Engineer: The target is the bacterial ribonuclease VapC: MKRFVDTNVLVYAYDRSAGEKHRAARALVEELWRTGEGCLSVQVLQEFYVSVTRKVRRPVSREEATGMVEDFLSWTVHSPLGRDVVHAAELGRRESLSFWDAMILTSARTLGCGVLLSEDLNPGQSYDGVKVVNPLRRESE

The starting nanobody, numbered sequentially along its chain, is: QVQLQESGGGLVQPGGSLRLSCAASGTDFSRALLGWYRQAPGKERELVASINYARTIMYAESVEGRFTISRDNVKNTLYLQMNSLKPEDTAMYYCRDMLKGSWGQGTQVTVSS

Folding the sequences together gives this model.
Amino acid sequence: MKRFVDTNVLVYAYDRSAGEKHRAARALVEELWRTGEGCLSVQVLQEFYVSVTRKVRRPVSREEATGMVEDFLSWTVHSPLGRDVVHAAELGRRESLSFWDAMILTSARTLGCGVLLSEDLNPGQSYDGVKVVNPLRRESE
Amino acid sequence: QVQLQESGGGLVQPGGSLRLSCAASGTDFSRALLGWYRQAPGKERELVASINYARTIMYAESVEGRFTISRDNVKNTLYLQMNSLKPEDTAMYYCRDMLKGSWGQGTQVTVSS
Repeated sequence: MKRFVDTNVLVYAYDRSAGEKHRAARALVEELWRTGEGCLSVQVLQEFYVSVTRKVRRPVSREEATGMVEDFLSWTVHSPLGRDVVHAAELGRRESLSFWDAMILTSARTLGCGVLLSEDLNPGQSYDGVKVVNPLRRESE
Repeated sequence: QVQLQESGGGLVQPGGSLRLSCAASGTDFSRALLGWYRQAPGKERELVASINYARTIMYAESVEGRFTISRDNVKNTLYLQMNSLKPEDTAMYYCRDMLKGSWGQGTQVTVSS
């Protein structure tokens, strides 16, 4: 089953300072490398690049970040069209989501992902057939 | 088109070392994302270590500090130095060109007393 990975989850997989979130995100990303079921978008890759080069506690070099982005081009990566912006704007208004969150969901829907792996949105809720799941939450039985 | 040939597996005692090699052809080795995977009996293949063209390396937590991945772009060869081997490292080890999705045939590593 294809699973779309939100930026924060991807960044945690490369941020050793994130503790348990790093370990959980790392295991998830390794599984998706093995299965080939991981999905991303250009937006996620752009946000990832900025985060790992500037926002994390131990930033990586621009060369290293570029290599990581190039590695992820082997995943299924959505390149938004102008029409996707319109869809996201309408979704965001309808569901009271930020525009950028609506763009993530629009990309996930366009790729046919049944699941968006995200820490932020409302886990358990579905948007246009995309269910949000928090892969970093450890409270389940 | 892409051809990957692993070697260097064998039987070792716990605490021992092995060095795996993977000779590659039919790929742009200098730009490849290369990885070692392993598959223990009854389990799925898991990523052990990867290295990209910019020398960014990822290790599985279970091997970090004990295994070292490296690449020789002149010889088109990927290496895995495995130290402090444990019985749970027993598996078939595979080389992979992760961008092309290509697999080698595997080399067996067995760690037993």

Where is the site?

Analyst: It is mostly helical, with target residues from Tyr14 to Arg34 and from Ser61 to Ser74. Every structure and outcome here is computed, and none is measured. Each variant is compared with the template, the best design so far.

Engineer: Take L33Y, in CDR1. What does the old leucine touch, and does the variant bind less well?

Analyst: The starting design has no reliable pose, so none of its residues has assignable contacts. Yes, predicted binding is weaker. The variant has no reliable pose either, leaving the cause open.

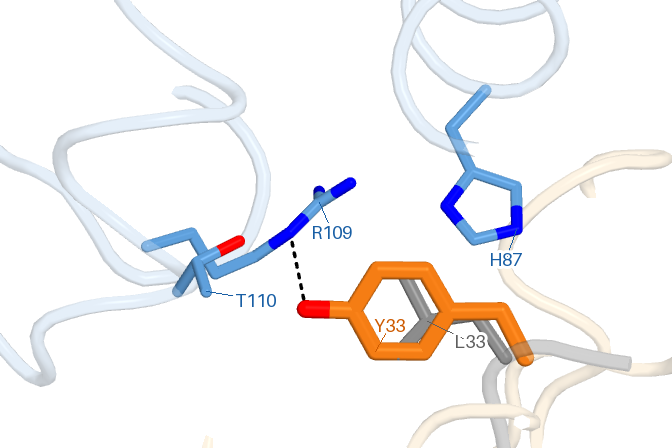
L33Y near target His87, Arg109 and Thr110, with the old binder laid onto the new pose, the old side chain gray, the new one orange and target residues blue. Only one of the repeated predictions is pictured each time, with dashes for its possible hydrogen bonds; the text goes by what most predictions agree on, which may be fewer bonds.

Engineer: Is Y53Q, at a CDR2 tyrosine with no known partners, bad news for binding?

Analyst: Yes, predicted binding suffers. Glutamine trades the ring for a flexible amide, but no trustworthy pose shows why that matters.

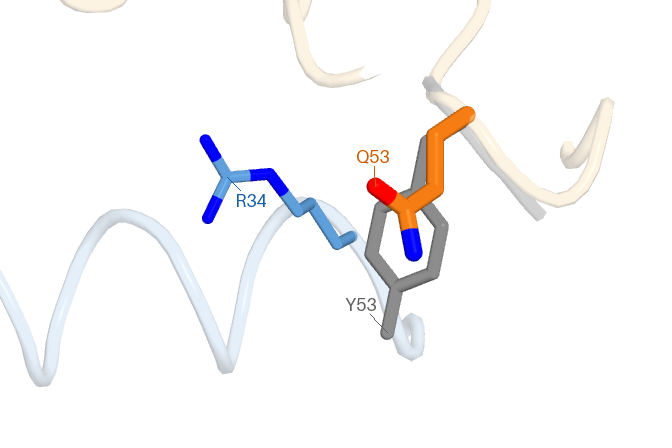
Y53Q near target Arg34, with the old binder laid onto the new pose.

Engineer: Is binding gained or reduced with Y53S, at the same tyrosine?

Analyst: Reduced, in the prediction. Serine keeps a hydroxyl on a much shorter side chain, and the binder's placement stays uncertain.

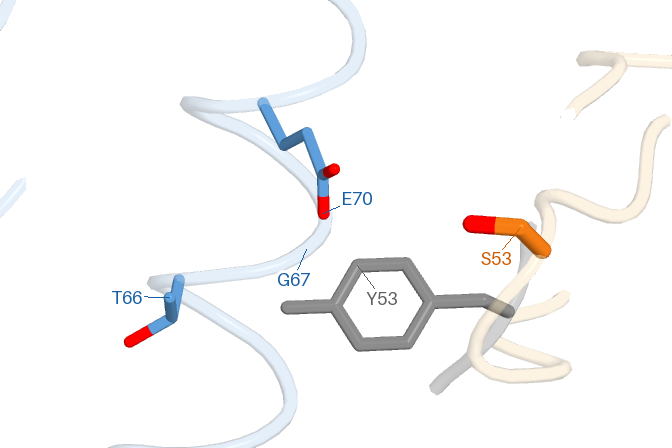
Y53S with target Thr66, Gly67 and Glu70.

Engineer: Would L33F, back at the unplaced leucine, hurt binding?

Analyst: No, it likely has no real effect, so the template stays. The model does now place the binder, with its Phe33 against the target's Trp33 and Asp71. That suggests a nonpolar ring fits there.

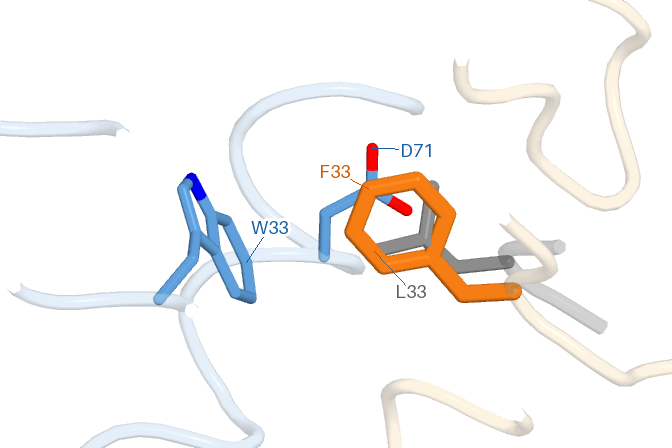
L33F with target Trp33 and Asp71.

Engineer: What does N52S, at a CDR2 asparagine with no assigned contacts, do to affinity?

Analyst: It lowers predicted affinity. Serine has less reach than asparagine, but without a dependable pose I cannot name a lost interaction.

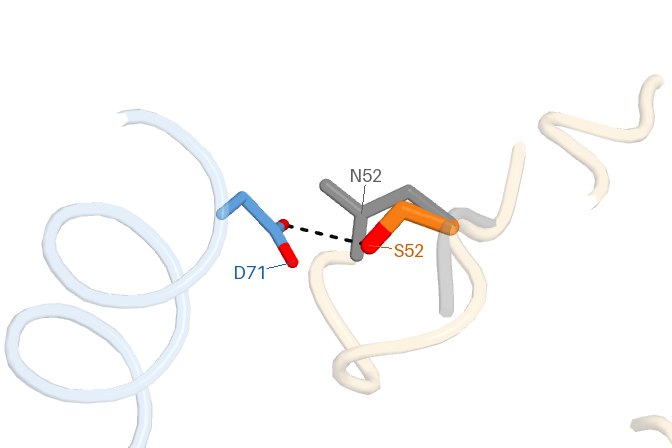
N52S near target Asp71, with the old binder laid onto the new pose.

Engineer: M98F replaces a CDR3 methionine whose partners are unknown. Does it bind less well than the template?

Analyst: Yes, less well by prediction. A rigid ring may be harder to accommodate than flexible methionine, though the pose is too uncertain to confirm that.

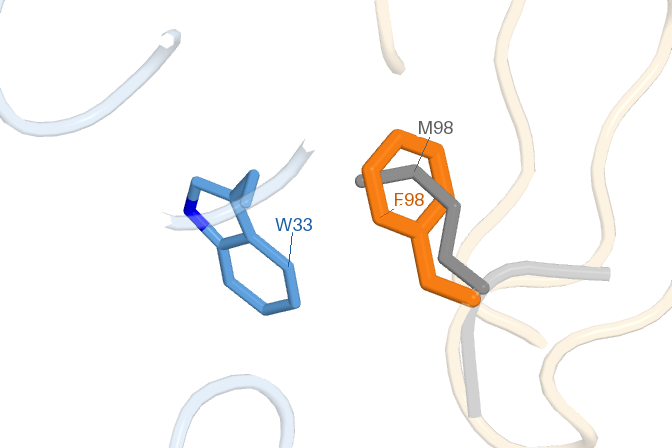
M98F with target Trp33.

Engineer: Is L33H, again at the unplaced leucine, bad news?

Analyst: Yes, modelled binding suffers, and no firm pose emerges. Histidine and tyrosine both add polar groups that phenylalanine lacks, so this position may prefer plain hydrocarbon.

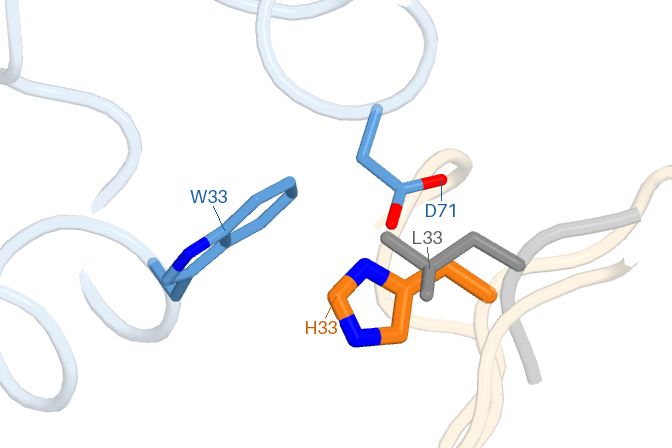
L33H with target Trp33 and Asp71.

Engineer: Is binding gained or reduced with L99K, at a CDR3 leucine without assigned contacts?

Analyst: Gained, and the predicted gain is large. The binder now has a credible pose, in which Lys99 lies against target Asp71 and Ser74 and forms a salt bridge with Asp71. Lysine's long chain can pack while its charged tip meets the carboxylate, a pairing leucine cannot offer, and that probably anchors the loop. This variant becomes the template.

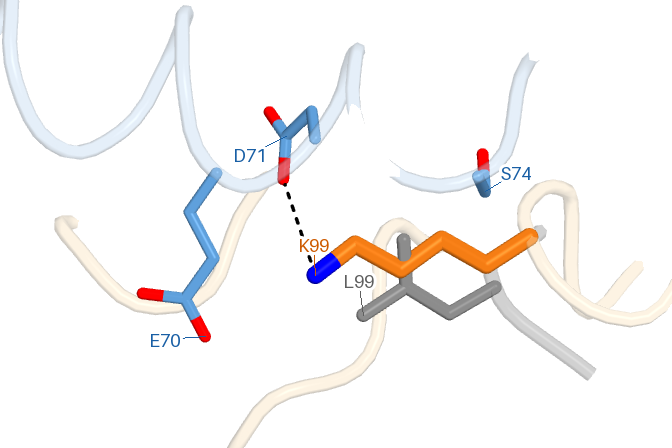
L99K with target Glu70, Asp71 and Ser74.

Engineer: In this template, what does the binder's Tyr53 touch, and would Y53W hurt?

Analyst: It rests on target Gly67 and Glu70 and hydrogen-bonds to Glu70. No real effect is predicted. Tryptophan preserves all of those contacts, so its larger ring seems to add nothing useful. Tyrosine stays.

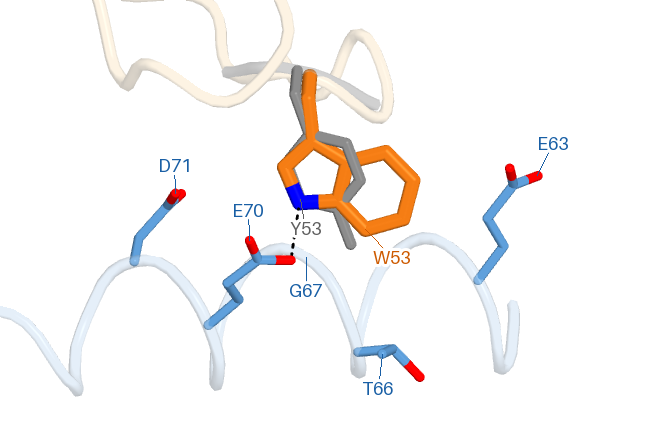
Y53W with target Glu63, Thr66, Gly67, Glu70 and Asp71.

Engineer: The binder's Leu33 now sits against target Trp33 and Asp71. What does L33W do to affinity?

Analyst: It lowers predicted affinity sharply, and the reliable pose is lost. Tryptophan's double ring may be too bulky for a space that accepts leucine or phenylalanine.

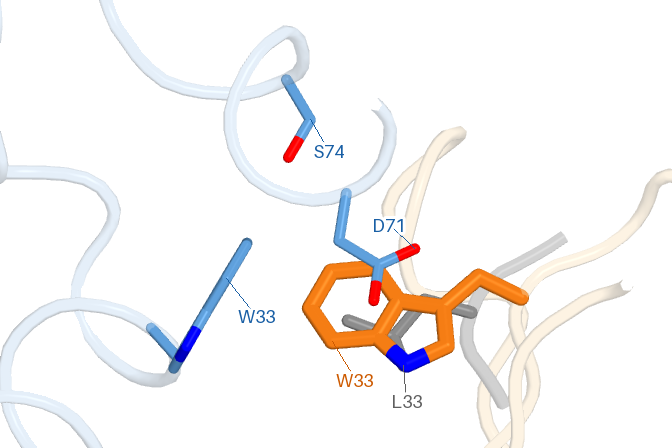
L33W with target Trp33, Asp71 and Ser74.

Engineer: Does L33D, replacing that same leucine beside target Trp33 and Asp71, bind less well?

Analyst: Yes, far less well in the model, again with no settled pose. Aspartate would remove nonpolar surface and bring a negative charge close to the target's Asp71, a plausible double penalty.

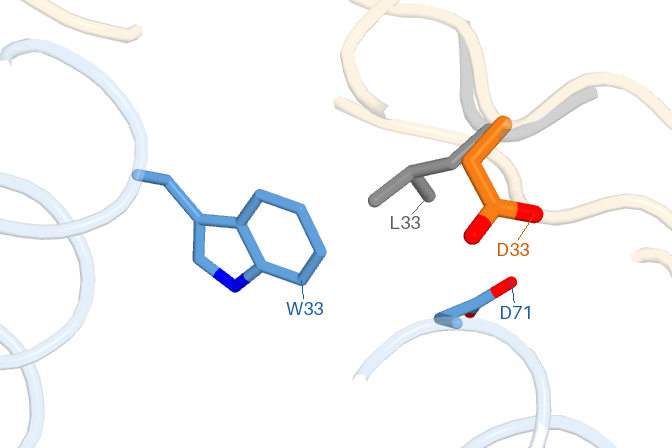
L33D with target Trp33 and Asp71, the variant laid onto the earlier design's pose.

Engineer: Is Y53N bad news, given the tyrosine's contacts with target Gly67 and Glu70?

Analyst: No, the predicted news is neutral, and the template stays. Asparagine keeps the hydrogen bond to Glu70 but gives up the packing, so the ring looks dispensable here. Glutamine and serine fared worse, but before Lys99 was present, so the comparison is not direct.

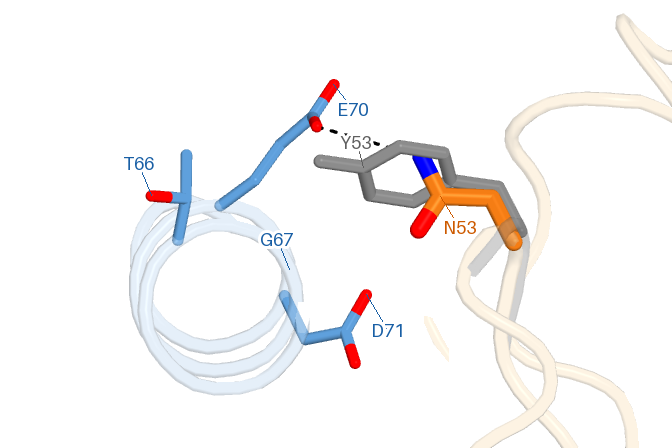
Y53N with target Thr66, Gly67, Glu70 and Asp71.

Engineer: Ala54, in CDR2, only grazes target Glu63. Is binding gained or reduced with A54P?

Analyst: Gained, according to the prediction. Pro54 packs against target Glu63 and Glu64, and the binder's Lys99 picks up contact with target Trp33. Meanwhile, the binder's Asn52 stops packing on Asp71, and its Tyr53 loses both the Gly67 contact and the Glu70 hydrogen bond. Proline adds surface and restricts the backbone, which may seat the loop better despite those losses. The template now carries L99K+A54P.

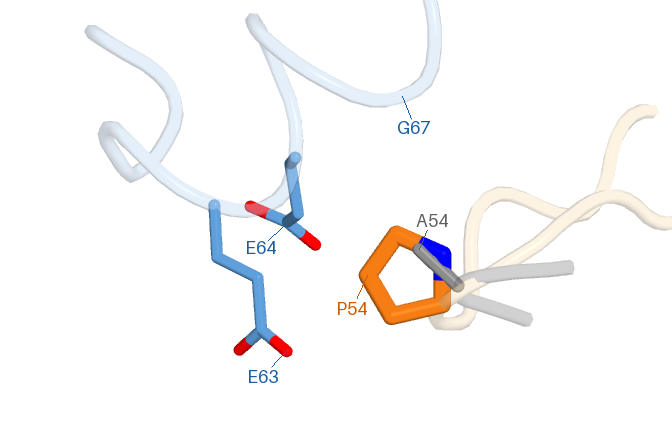
A54P with target Glu63, Glu64 and Gly67.

Engineer: Would L33F hurt on this template, where the leucine still meets target Trp33 and Asp71?

Analyst: No, binding is expected to stay about the same. Phenylalanine touches the same pair, although the binder's Lys99 loses contact with target Trp33. The two nonpolar side chains again seem interchangeable, and leucine is kept.

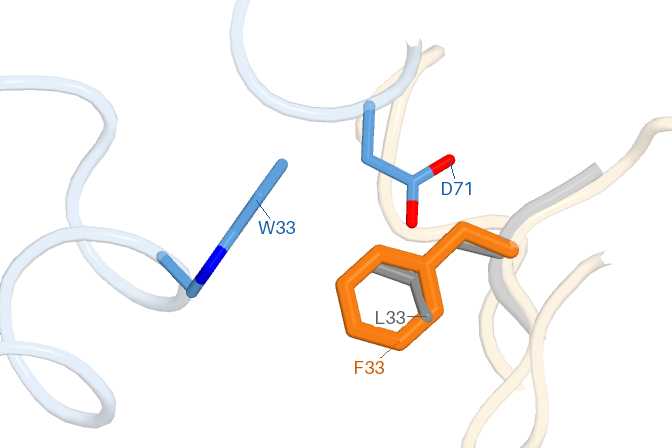
L33F with target Trp33 and Asp71.

Engineer: Arg96, in CDR3, hydrogen-bonds to the backbone of target Trp33 and Arg34 and packs on Arg34. What does R96M do to affinity?

Analyst: It lowers predicted affinity. Methionine makes only glancing contact with those residues. It is long but lacks arginine's hydrogen-bond donors, which likely explains the drop, so arginine stays.

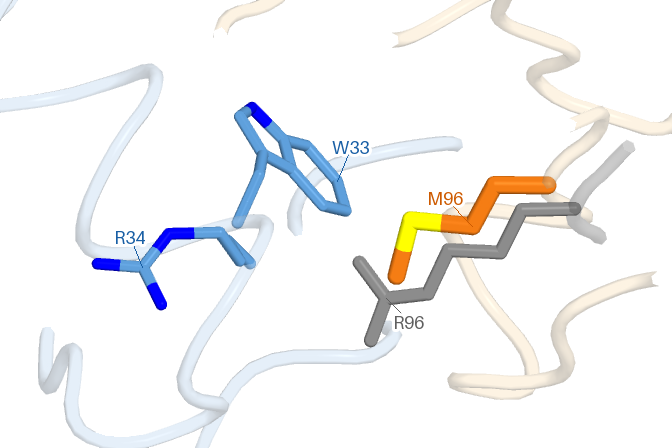
R96M with target Trp33 and Arg34.

Engineer: Which design comes out best?

Analyst: L99K+A54P, with a confidently modelled interface and far better predicted binding than the start: QVQLQESGGGLVQPGGSLRLSCAASGTDFSRALLGWYRQAPGKERELVASINYPRTIMYAESVEGRFTISRDNVKNTLYLQMNSLKPEDTAMYYCRDMKKGSWGQGTQVTVSS

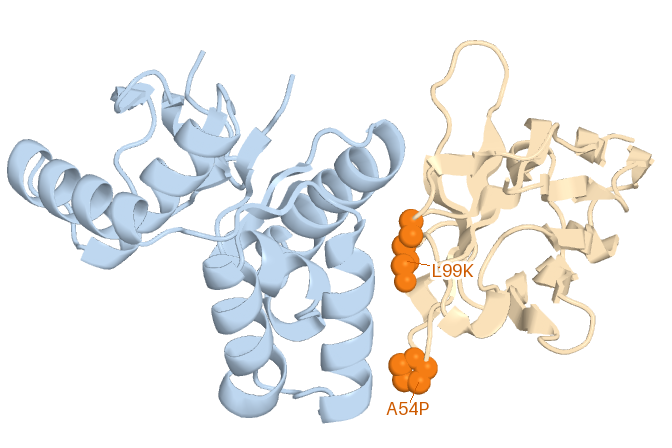
The whole final complex, with the target pale blue, the binder pale orange and the side chains that differ from the start as orange spheres.

Engineer: What does this target want from a binder?

Analyst: The predictions favor positive side chains facing its acidic residues. The binder's Lys99, the largest improvement, pairs with target Asp71. Its Arg31 pairs with Glu70 and its Arg55 with Glu63 and Glu64, though neither arginine is varied here.

Around target Trp33, they favor leucine or phenylalanine at binder position 33 and methionine at 98, with Arg96 bonding to the target backbone. In CDR2, they favor proline at 54 and asparagine at 52, which hydrogen-bonds to target Asp71. Position 53 tolerates tyrosine, tryptophan or asparagine with Lys99 present, at least before proline is added.

Other untested contacts complete the interface: the binder's Tyr37 and Glu44 meet target Arg34, Leu47 meets Glu30, Thr56 meets Met68, and Met58 and the Tyr59 backbone meet Arg26.

The predictions argue most strongly against aspartate or tryptophan at binder position 33, and also against methionine at 96. On the less certain starting design, they disfavor tyrosine or histidine at 33, serine at 52, glutamine or serine at 53, and phenylalanine at 98.